Antibody variants against the Rho GTPase-activating protein gacHH

An arginine on a surface loop, matching the catalytic arginine finger of the RhoGAP family, marks this site on gacHH from Dictyostelium discoideum. The binder is an antibody Fv. All structures and effects on binding described here come from computation, not experiment.

Target sequence: SNKESLPFRRDVIEKVINHLRENSLDTEGIFRLSGNMESVRGIVKSFAHGEPNLSFEVHNISNALKHYLRSLDPPLIPYEFFLMLLDARKNEDAETIRNIFWKIPSDNRVVLTLLVDLMVKISENSNVNKMNSKNLSIVFGPTILKPRTPTLDRMALMTETQLQCGIIQTFIEDFHYIF

Starting design: VH: EVQLVESGGDLVQPGGSLRLSCAASGFTFSTYWMHWVRQAPGKGLEWVSLISDISLTIYYADSVKDRFTISRDNAKKSLYLQMTSLRAEDTAVYYCAKDKWEAFDIWGQGTLVTVSS VL: EIVMTQSPATLSVSPGERATLSCRASQSVRSDLHWYQQKPGQAPRRLIYYASTRATGIPARFSGSGSGTEFTLTISSLQSEDFAIYYCQQMYDFPPTFGGGTKVEIK

Here is the predicted structure of the unmutated complex.
């Protein structure tokens, strides 16, 4: 990316997700409404330094988590799992997706489980917060599941993006089977 | 006042190209996902394309995905649709629409594209 | 893709009477079903979102109900300005799709 990568900090992400679980389930447009960008940048810095500052309006926190996850290198789902997951999704093979998930390193699996559980809880309350599983999958697909080398081919990129989003949607909709 | 204003519709020949623009005002454009939706004369609504707030996610209808390119310029509060290899079935009024959590809360008044020899 | 089927295609109703419009999805969209009104020469206008929530400024005579695959838009006492085409729409799954529309016209 054109931005410096940030370190993976499991303990920080857990605190942020738990904060959002307690404060965001009734929030309309959560993960899609923008926050104050100066605040968001400051919050992201606090995540990177290991001391998350959560004394902000919830949209600033959710945007900060999204930006932090986007800036991870390697991403939350490590690069070696990208093609395997896309192929399994292309074949509509939830059993294989589940098997691949359990091969992801333990710290990443814990964070991914907490993140997807948060998305499940949000989507179950979509009558209030207006964020269904598809909407959340579009937000998080390219954020947490990325290729090591992005394609420049427009048609391949469209196909990859659709599959990336589909995998996250499968995680949300089949949560209890996969996790 | 929240507004979306489309422009660039024209009469073009089959195989031709056209670029549509949509100017947004009255809301924070950079936070909303934007769509193009079209309506052939006397027909129903057909979704065309989506672009997310910072362009990380782009989708197209199968009927246009190898011919149309959606883009946005958040600094100019503008949405675009570059159309190529136009066909008679692309004749429609093209609307830009603001996505508010899976429903289109604000629509422009549309711009007419006519593809005819 | 999810096919949205609206019925009837045309509904002839006298002013002051009740109009009931149906929308059926080919698979469950939960409550992610939205209704739009379109008058001749105008852009669509959002009426109801998430099956039953009226958009700001929409009169109380418009109500929506349903979940899963079966949805209804009801206009309880039809006014002259309500003669229009009504579309249902889902974005529960991609691509977003619209129903074919129900034209509500003067009987």
């Amino acid at each position: 990316s054109n931005k410096e990568s940030l370190p993976f900090r499991r303990d920080v992400i857990e605190k942020v997700i738990n904060h959002l679980r307690e404060n965001s389930l009734d929030t309309e447009g959560i993960f899609r409404l923008s926050g104050n960008m100066e605040s968001v940048r400051g919050i992201v810095k606090s995540f990177a330094h290991g001391e998350p500052n959560l004394s902000f309006e919830v949209h600033n926190i959710s945007n900060a988590l999204k930006h932090y996850l986007r800036s991870l290198d390697p991403p939350l789902i490590p690069y070696e799992f990208f093609l395997m997951l896309l192929d399994a999704r292309k074949n509509e093979d939830a059993e294989t997706i589940r098997n691949i998930f359990w091969k992801i390193p333990s710290d990443n699996r814990v964070v991914l489980t907490l993140l997807v559980d948060l998305m499940v809880k949000i989507s179950e309350n979509s009558n209030v917060n207006k964020m269904n599983s598809k909407n959340l999958s579009i937000v998080f697909g390219p954020t947490i599941l990325k290729p090591r080398t992005p394609t420049l081919d427009r048609m391949a990129l469209m196909t990859e993006t659709q599959l990336q989003c589909g995998i996250i949607q499968t995680f949300i909709e089949d949560f209890h089977y996969i996790f | 006042e929240v507004q979306l204003v489309e422009s660039g519709g024209d009469l073009v020949q089959p195989g031709g190209s056209l670029r549509l623009s949509c100017a947004a005002s009255g809301f924070t454009f950079s936070t909303y996902w934007m769509h193009w939706v079209r309506q052939a004369p006397g027909k129903g609504l057909e979704w065309v394309s989506l672009i997310s707030d910072i362009s990380l996610t782009i989708y197209y209808a199968d009927s246009v995905k190898d011919r149309f390119t959606i883009s946005r310029d958040n600094a100019k509060k503008s949405l675009y649709l570059q159309m190529t290899s136009l066909r008679a079935e692309d004749t429609a009024v093209y609307y830009c629409a603001k996505d508010k959590w899976e429903a289109f809360d604000i629509w422009g008044q549309g711009t007419l594209v006519t593809v005819s020899s | 893709e999810i096919v949205m089927t609206q019925s009837p295609a045309t509904l002839s109703v006298s002013p002051g009477e009740r109009a009931t419009l149906s929308c059926r999805a080919s698979q469950s969209v939960r409550s992610d079903l939205h209704w739009y009104q379109q008058k001749p020469g105008q852009a669509p206008r959002r009426l109801i979102y998430y099956a039953s929530t009226r958009a700001t400024g929409i009169p109380a005579r418009f109500s929506g109900s349903g979940s899963g695959t079966e949805f209804t838009l009801t206009i309880s006492s039809l006014q002259s300005e309500d003669f229009a085409i009504y579309y249902c729409q889902q974005m529960y799954d991609f691509p977003p799709t619209f129903g074919g529309g129900t034209k509500v016209e003067i009987k």

Binder residues carry HC or LC for the heavy or light chain, and residues without a prefix belong to the target. Numbering runs sequentially along each chain, with no antibody scheme.

In the starting model, that arginine, R32, forms a salt bridge with HC D99 and lies against HC W33 and HC W101. Heavy-chain CDR2 reaches R70, I138, T161 and Q162, while the neighbouring framework meets R154 and M158. The light chain lies along the stretch from S126 to I138. This is the first working design.

Trial 1 combines HC L50E/T57V with LC Y92N, and the predicted effect is strongly negative. Beforehand, HC L50 grazes I138, HC T57 rests on I138 and T161, and LC Y92 makes only glancing contacts around K134. The variant cannot be placed reliably on the target, so its contacts are unknown. A carboxylate beside the hydrophobic I138 is a plausible cost, though this trial does not separate the mutations.

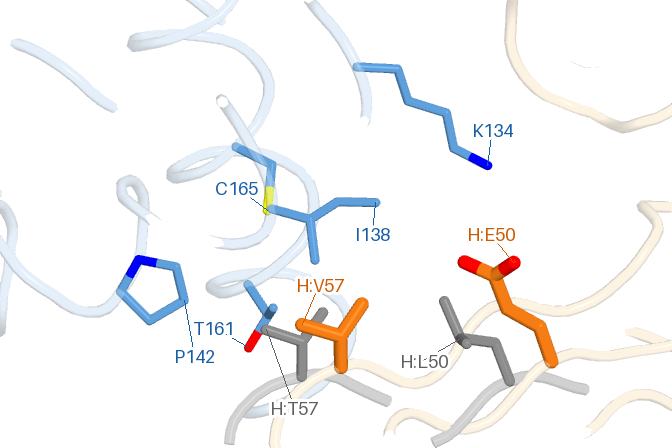
HC T57V and HC L50E near K134, I138, P142, T161 and C165, with old side chains gray, new ones orange and target residues blue. The close-ups each come from a single predicted structure, whose polar contacts are dashed; some don't hold up in repeat predictions, and the text doesn't count them.

With HC L50W/L56D/Y59W in trial 2, the modelled interface deteriorates sharply. These CDR2 positions originally put HC L50 at the edge of I138, HC L56 against R70, and HC Y59 against I138 and Q162. No dependable pose emerges afterwards. The tryptophans may crowd the surface around I138, but that is only an inference, and the starting design stays.

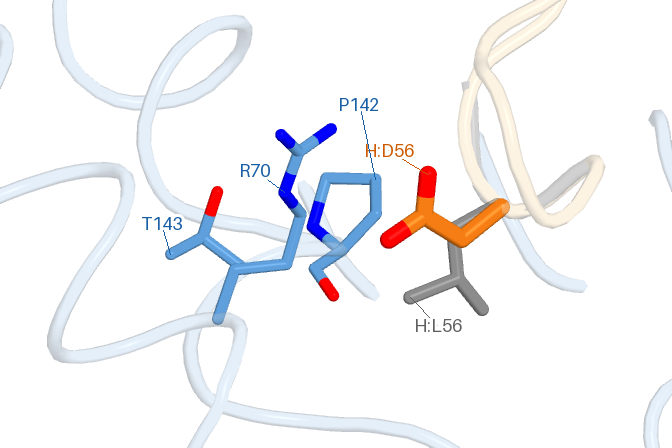
HC L56D with R70, P142 and T143, the old binder overlaid on the new pose.

Trial 3 tests HC T31N/E102L with LC T53W and has a large negative predicted effect. In the working design, HC T31 touches S34, LC T53 skims K130, and HC E102 in CDR3 hydrogen-bonds to N132 while lying against N135. The variant's placement is uncertain. Leucine cannot hydrogen-bond to those asparagines, which may contribute to the loss.

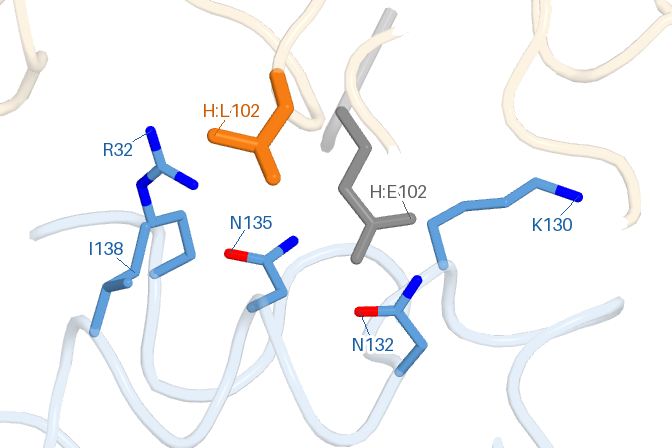
HC E102L among R32, K130, N132, N135 and I138.

Trial 4 brings in HC L50F/I54D and LC M91W, and the modelled interface improves. Each mutation turns a marginal contact into a definite one. HC F50 packs against I138, and HC D54 forms a salt bridge with R70. LC W91, in CDR3, covers K134 and I138 and makes a backbone hydrogen bond to K134. Elsewhere, HC E102 gains a hydrogen bond to N135, HC W33 leaves V139, and K130 loses its packing with LC Y49 and its backbone hydrogen bond to LC Y50.

Aromatic rings around I138 and an acid facing R70 both make chemical sense, but none of the mutations can take sole credit. Phenylalanine at HC 50 may suit a space where glutamate is too polar and tryptophan too large. All three mutations enter the working design.

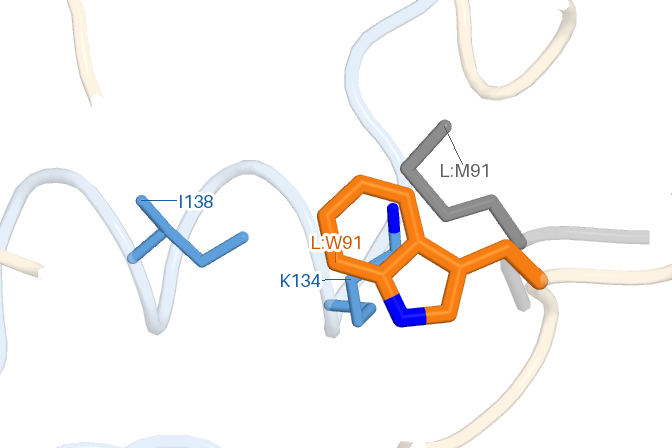
LC M91W beside K134 and I138.

Trial 5 is HC W33M alone, with a strongly negative predicted effect. The CDR1 tryptophan spans R32, N135 and I138, linking the arginine loop to the neighbouring helix. With methionine, the model finds no trustworthy arrangement of the complex. A thin, flexible side chain probably cannot replace the broad face of the indole.

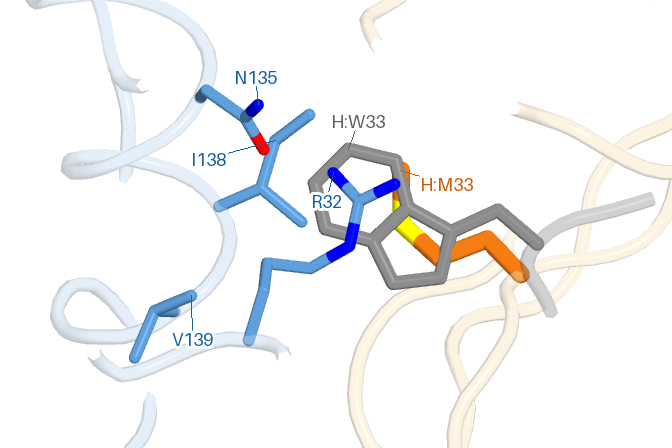
HC W33M with R32, N135, I138 and V139.

In trial 6, HC T57W/E102Q makes the modelled interface deteriorate severely. In the working design, HC T57 sits against I138 and T161 and hydrogen-bonds to the I138 backbone. HC E102 pairs with the charge of K134 and hydrogen-bonds to N135. The new contacts cannot be read with confidence. Tryptophan may be too bulky for the threonine's place, and glutamine gives up the charge, so either could be responsible.

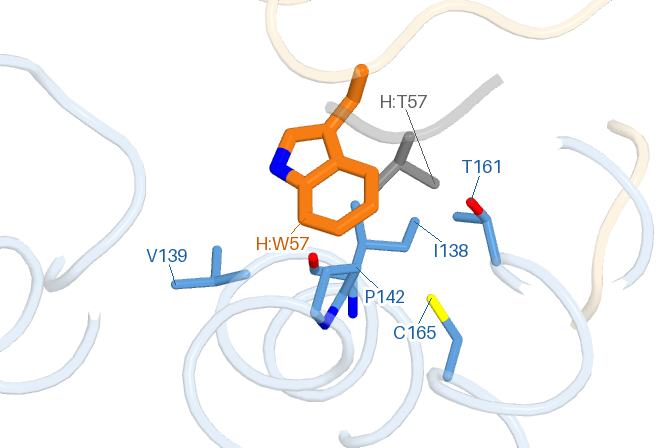
HC T57W with I138, V139, P142, T161 and C165.

For HC W33S, trial 7, the predicted effect is heavily negative. Serine is far too short to reproduce the packing against R32, N135 and I138, and the binder has no well-supported pose. Since both a hydrophobic and a small polar replacement fare badly, the size and flatness of the ring seem to matter. HC W33 stays.

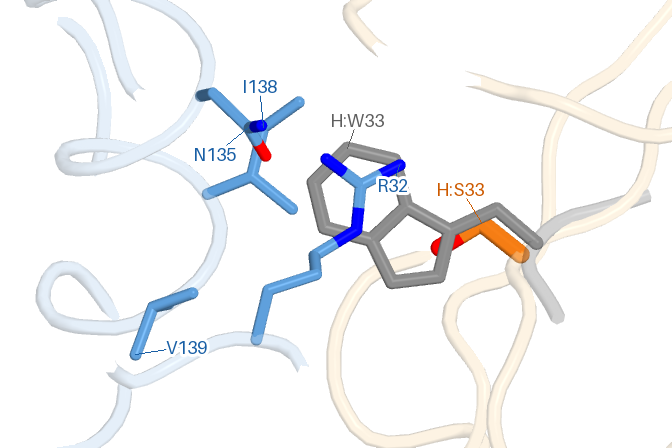
HC W33S with R32, N135, I138 and V139.

Trial 8 pairs HC T57V with LC F94W, and the modelled interface improves greatly. HC V57 gives up the threonine's hydrogen bond but keeps I138 and T161 and adds P142 and C165. Valine is about the size of threonine, with a methyl in place of the hydroxyl, which appears to suit this largely nonpolar patch. LC F94 has no persistent contact in the working design, whereas the larger LC W94 reaches K134 and I138.

Both mutations are carried forward, with their separate shares unknown. HC T57V also appears in trial 1, which suggests that the loss there comes from its companions or the different background.

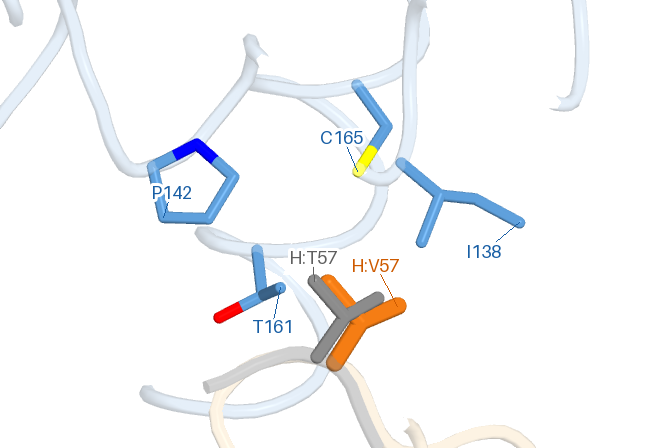
HC T57V with I138, P142, T161 and C165.

Trial 9 joins HC D99K to the reversion LC W94F, for a strongly negative predicted effect. The mutations replace the acid paired with R32 and the tryptophan lying on K134 and I138. No reliable complex results. Lysine would be expected to repel R32, and the smaller ring may lose packing, but the two costs cannot be told apart.

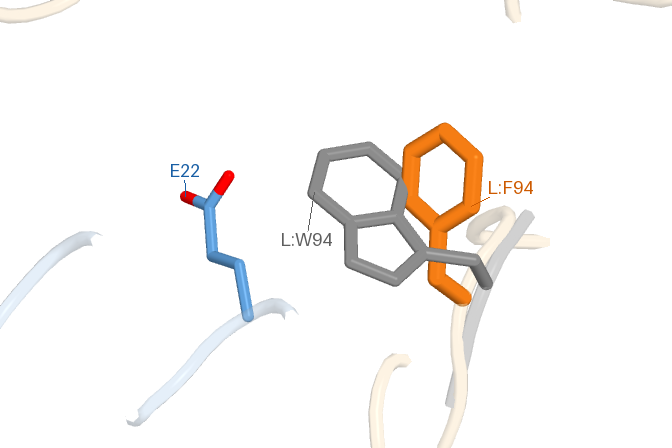
LC W94F with target E22, the old binder overlaid on the new pose.

HC D54E, in trial 10, leaves the modelled interface about as good as before. The longer acid keeps the salt bridge to R70, so the flexible arginine seems to accept either length. New contacts from HC Y32 to L33 and from HC Y60 to R154 bring no clear benefit. The working design keeps HC D54.

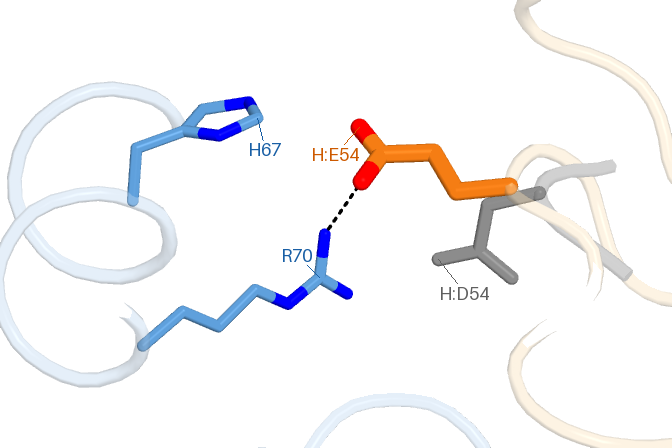
HC D54E near H67 and R70.

Trial 11 makes the single mutation HC E102D, and the predicted effect is positive. Aspartate holds the same salt bridge to K134 and hydrogen bond to N135, so the local contacts do not explain the gain. Further away, hydrogen bonds appear from the HC I58 backbone to Q162, from LC R30 to the S123 backbone, and from LC D93 to Q169, while HC W101 loses R32. The shorter side chain may let the Fv settle a little differently. HC D102 joins the working design.

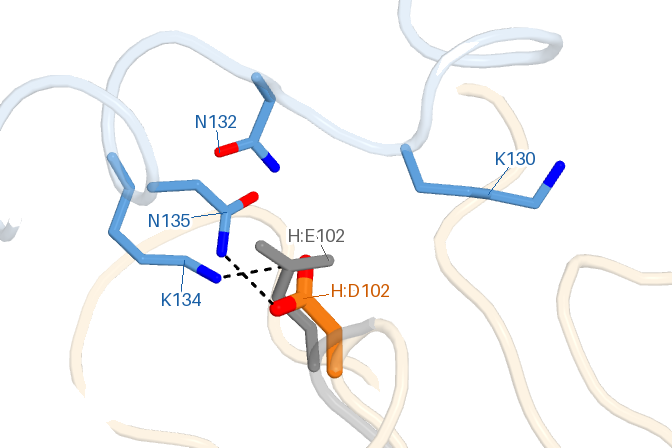
HC E102D with K130, N132, K134 and N135.

Under HC I58E/W101H and LC D32Y, trial 12, the modelled interface deteriorates. HC W101 in CDR3 covers E28, G29, L33 and K130. Histidine keeps E28 and K130 and hydrogen-bonds to E28, but lets go of G29 and L33. HC E58 trades the backbone hydrogen bond to Q162 for a salt bridge with R154. LC Y32 only packs against N132, where the aspartate makes a hydrogen bond, and bonds to S126 instead. LC R30 also loses its bond to S123. The new contacts apparently do not repay these losses, and the mutations are dropped.

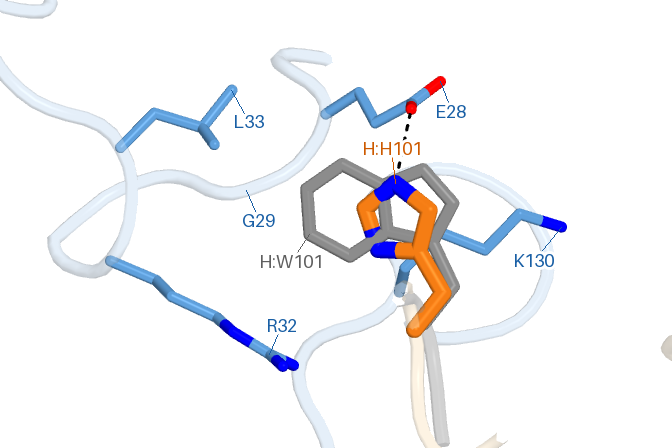
HC W101H with E28, G29, R32, L33 and K130.

Trial 13 tests HC Y59Q with LC Y92L, and the predicted effect is roughly neutral. HC Q59 stays against Q162 and adds a hydrogen bond to it, while LC L92, like the tyrosine, only brushes N132 and K134. Heavy-chain backbone hydrogen bonds to R32 and R154 appear, but the HC D99 salt bridge to R32 and the HC I58 bond to Q162 vanish. Gains and losses may cancel, and the working design is unchanged.

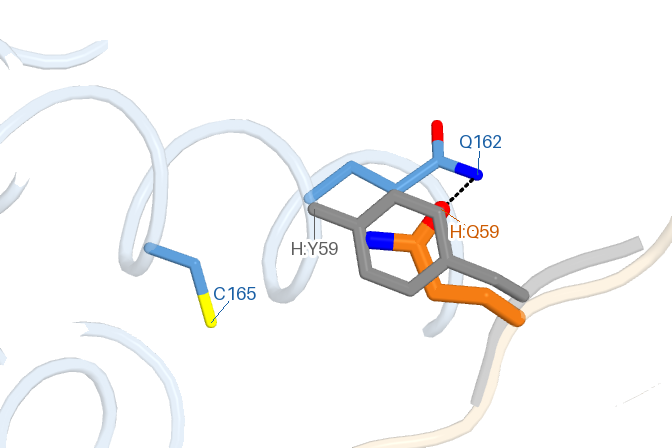
HC Y59Q beside Q162 and C165.

Trial 14 combines HC W101E with LC D32Y, and the modelled interface deteriorates badly. Of the tryptophan's packing partners, HC E101 retains only K130, and it puts a negative charge close to E28. LC Y32 again touches N132 without the hydrogen bond. HC I58 loses its bond to Q162 and HC T69 leaves R154, although other framework residues pick up that arginine. Charge repulsion on top of lost packing could explain why the drop exceeds that of trial 12, though neither trial isolates HC 101. The mutations are not kept.

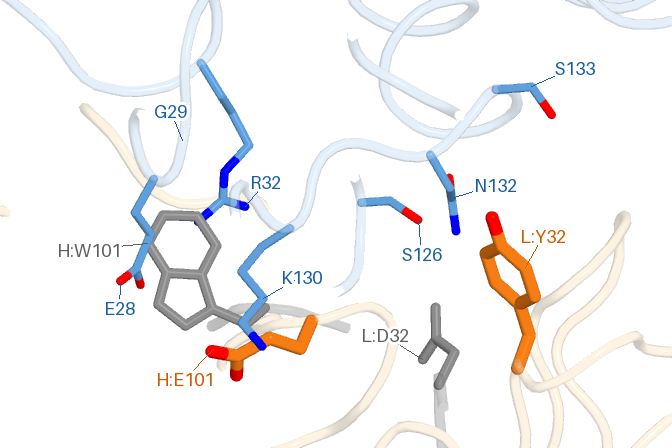
HC W101E and LC D32Y with E28, G29, R32, S126, K130 and N132.

The best design of the series is that of trial 11, carrying HC L50F/I54D/T57V/E102D and LC M91W/F94W. Its interface is confidently modelled and is predicted to be far better than the starting one.

Final design: VH: EVQLVESGGDLVQPGGSLRLSCAASGFTFSTYWMHWVRQAPGKGLEWVSFISDDSLVIYYADSVKDRFTISRDNAKKSLYLQMTSLRAEDTAVYYCAKDKWDAFDIWGQGTLVTVSS VL: EIVMTQSPATLSVSPGERATLSCRASQSVRSDLHWYQQKPGQAPRRLIYYASTRATGIPARFSGSGSGTEFTLTISSLQSEDFAIYYCQQWYDWPPTFGGGTKVEIK

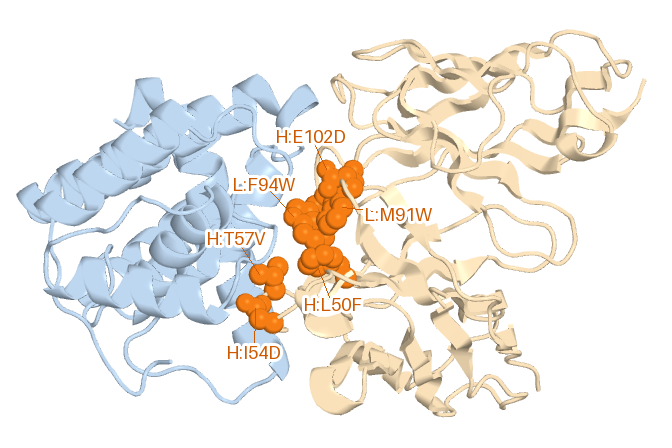
The whole final complex, with the target pale blue, the binder pale orange and the side chains that differ from the start as orange spheres.

Against this target, the predictions favor a hydrophobic enclosure of I138, built from HC W33, HC F50, LC W91 and LC W94, with a small nonpolar valine at HC 57 extending to P142 and C165. Tryptophan at HC 33 has the most direct support, since both of its replacements are tested alone. A broad aromatic at HC 101 also appears to suit the loop from E28 to L33.

Around that core, the predictions favor acids facing the target's basic residues: aspartate at HC 99 for R32, either acid at HC 54 for R70, and aspartate over glutamate at HC 102 for K134. Glutamine at HC 59 and leucine at LC 92 are tolerated together. The clearest thing to avoid is shrinking HC W33. On the weaker evidence of combined mutations, the models also disfavor glutamate at HC 50, tryptophan at HC 50 or HC 57, an uncharged HC 102, and like charges beside R32 or E28.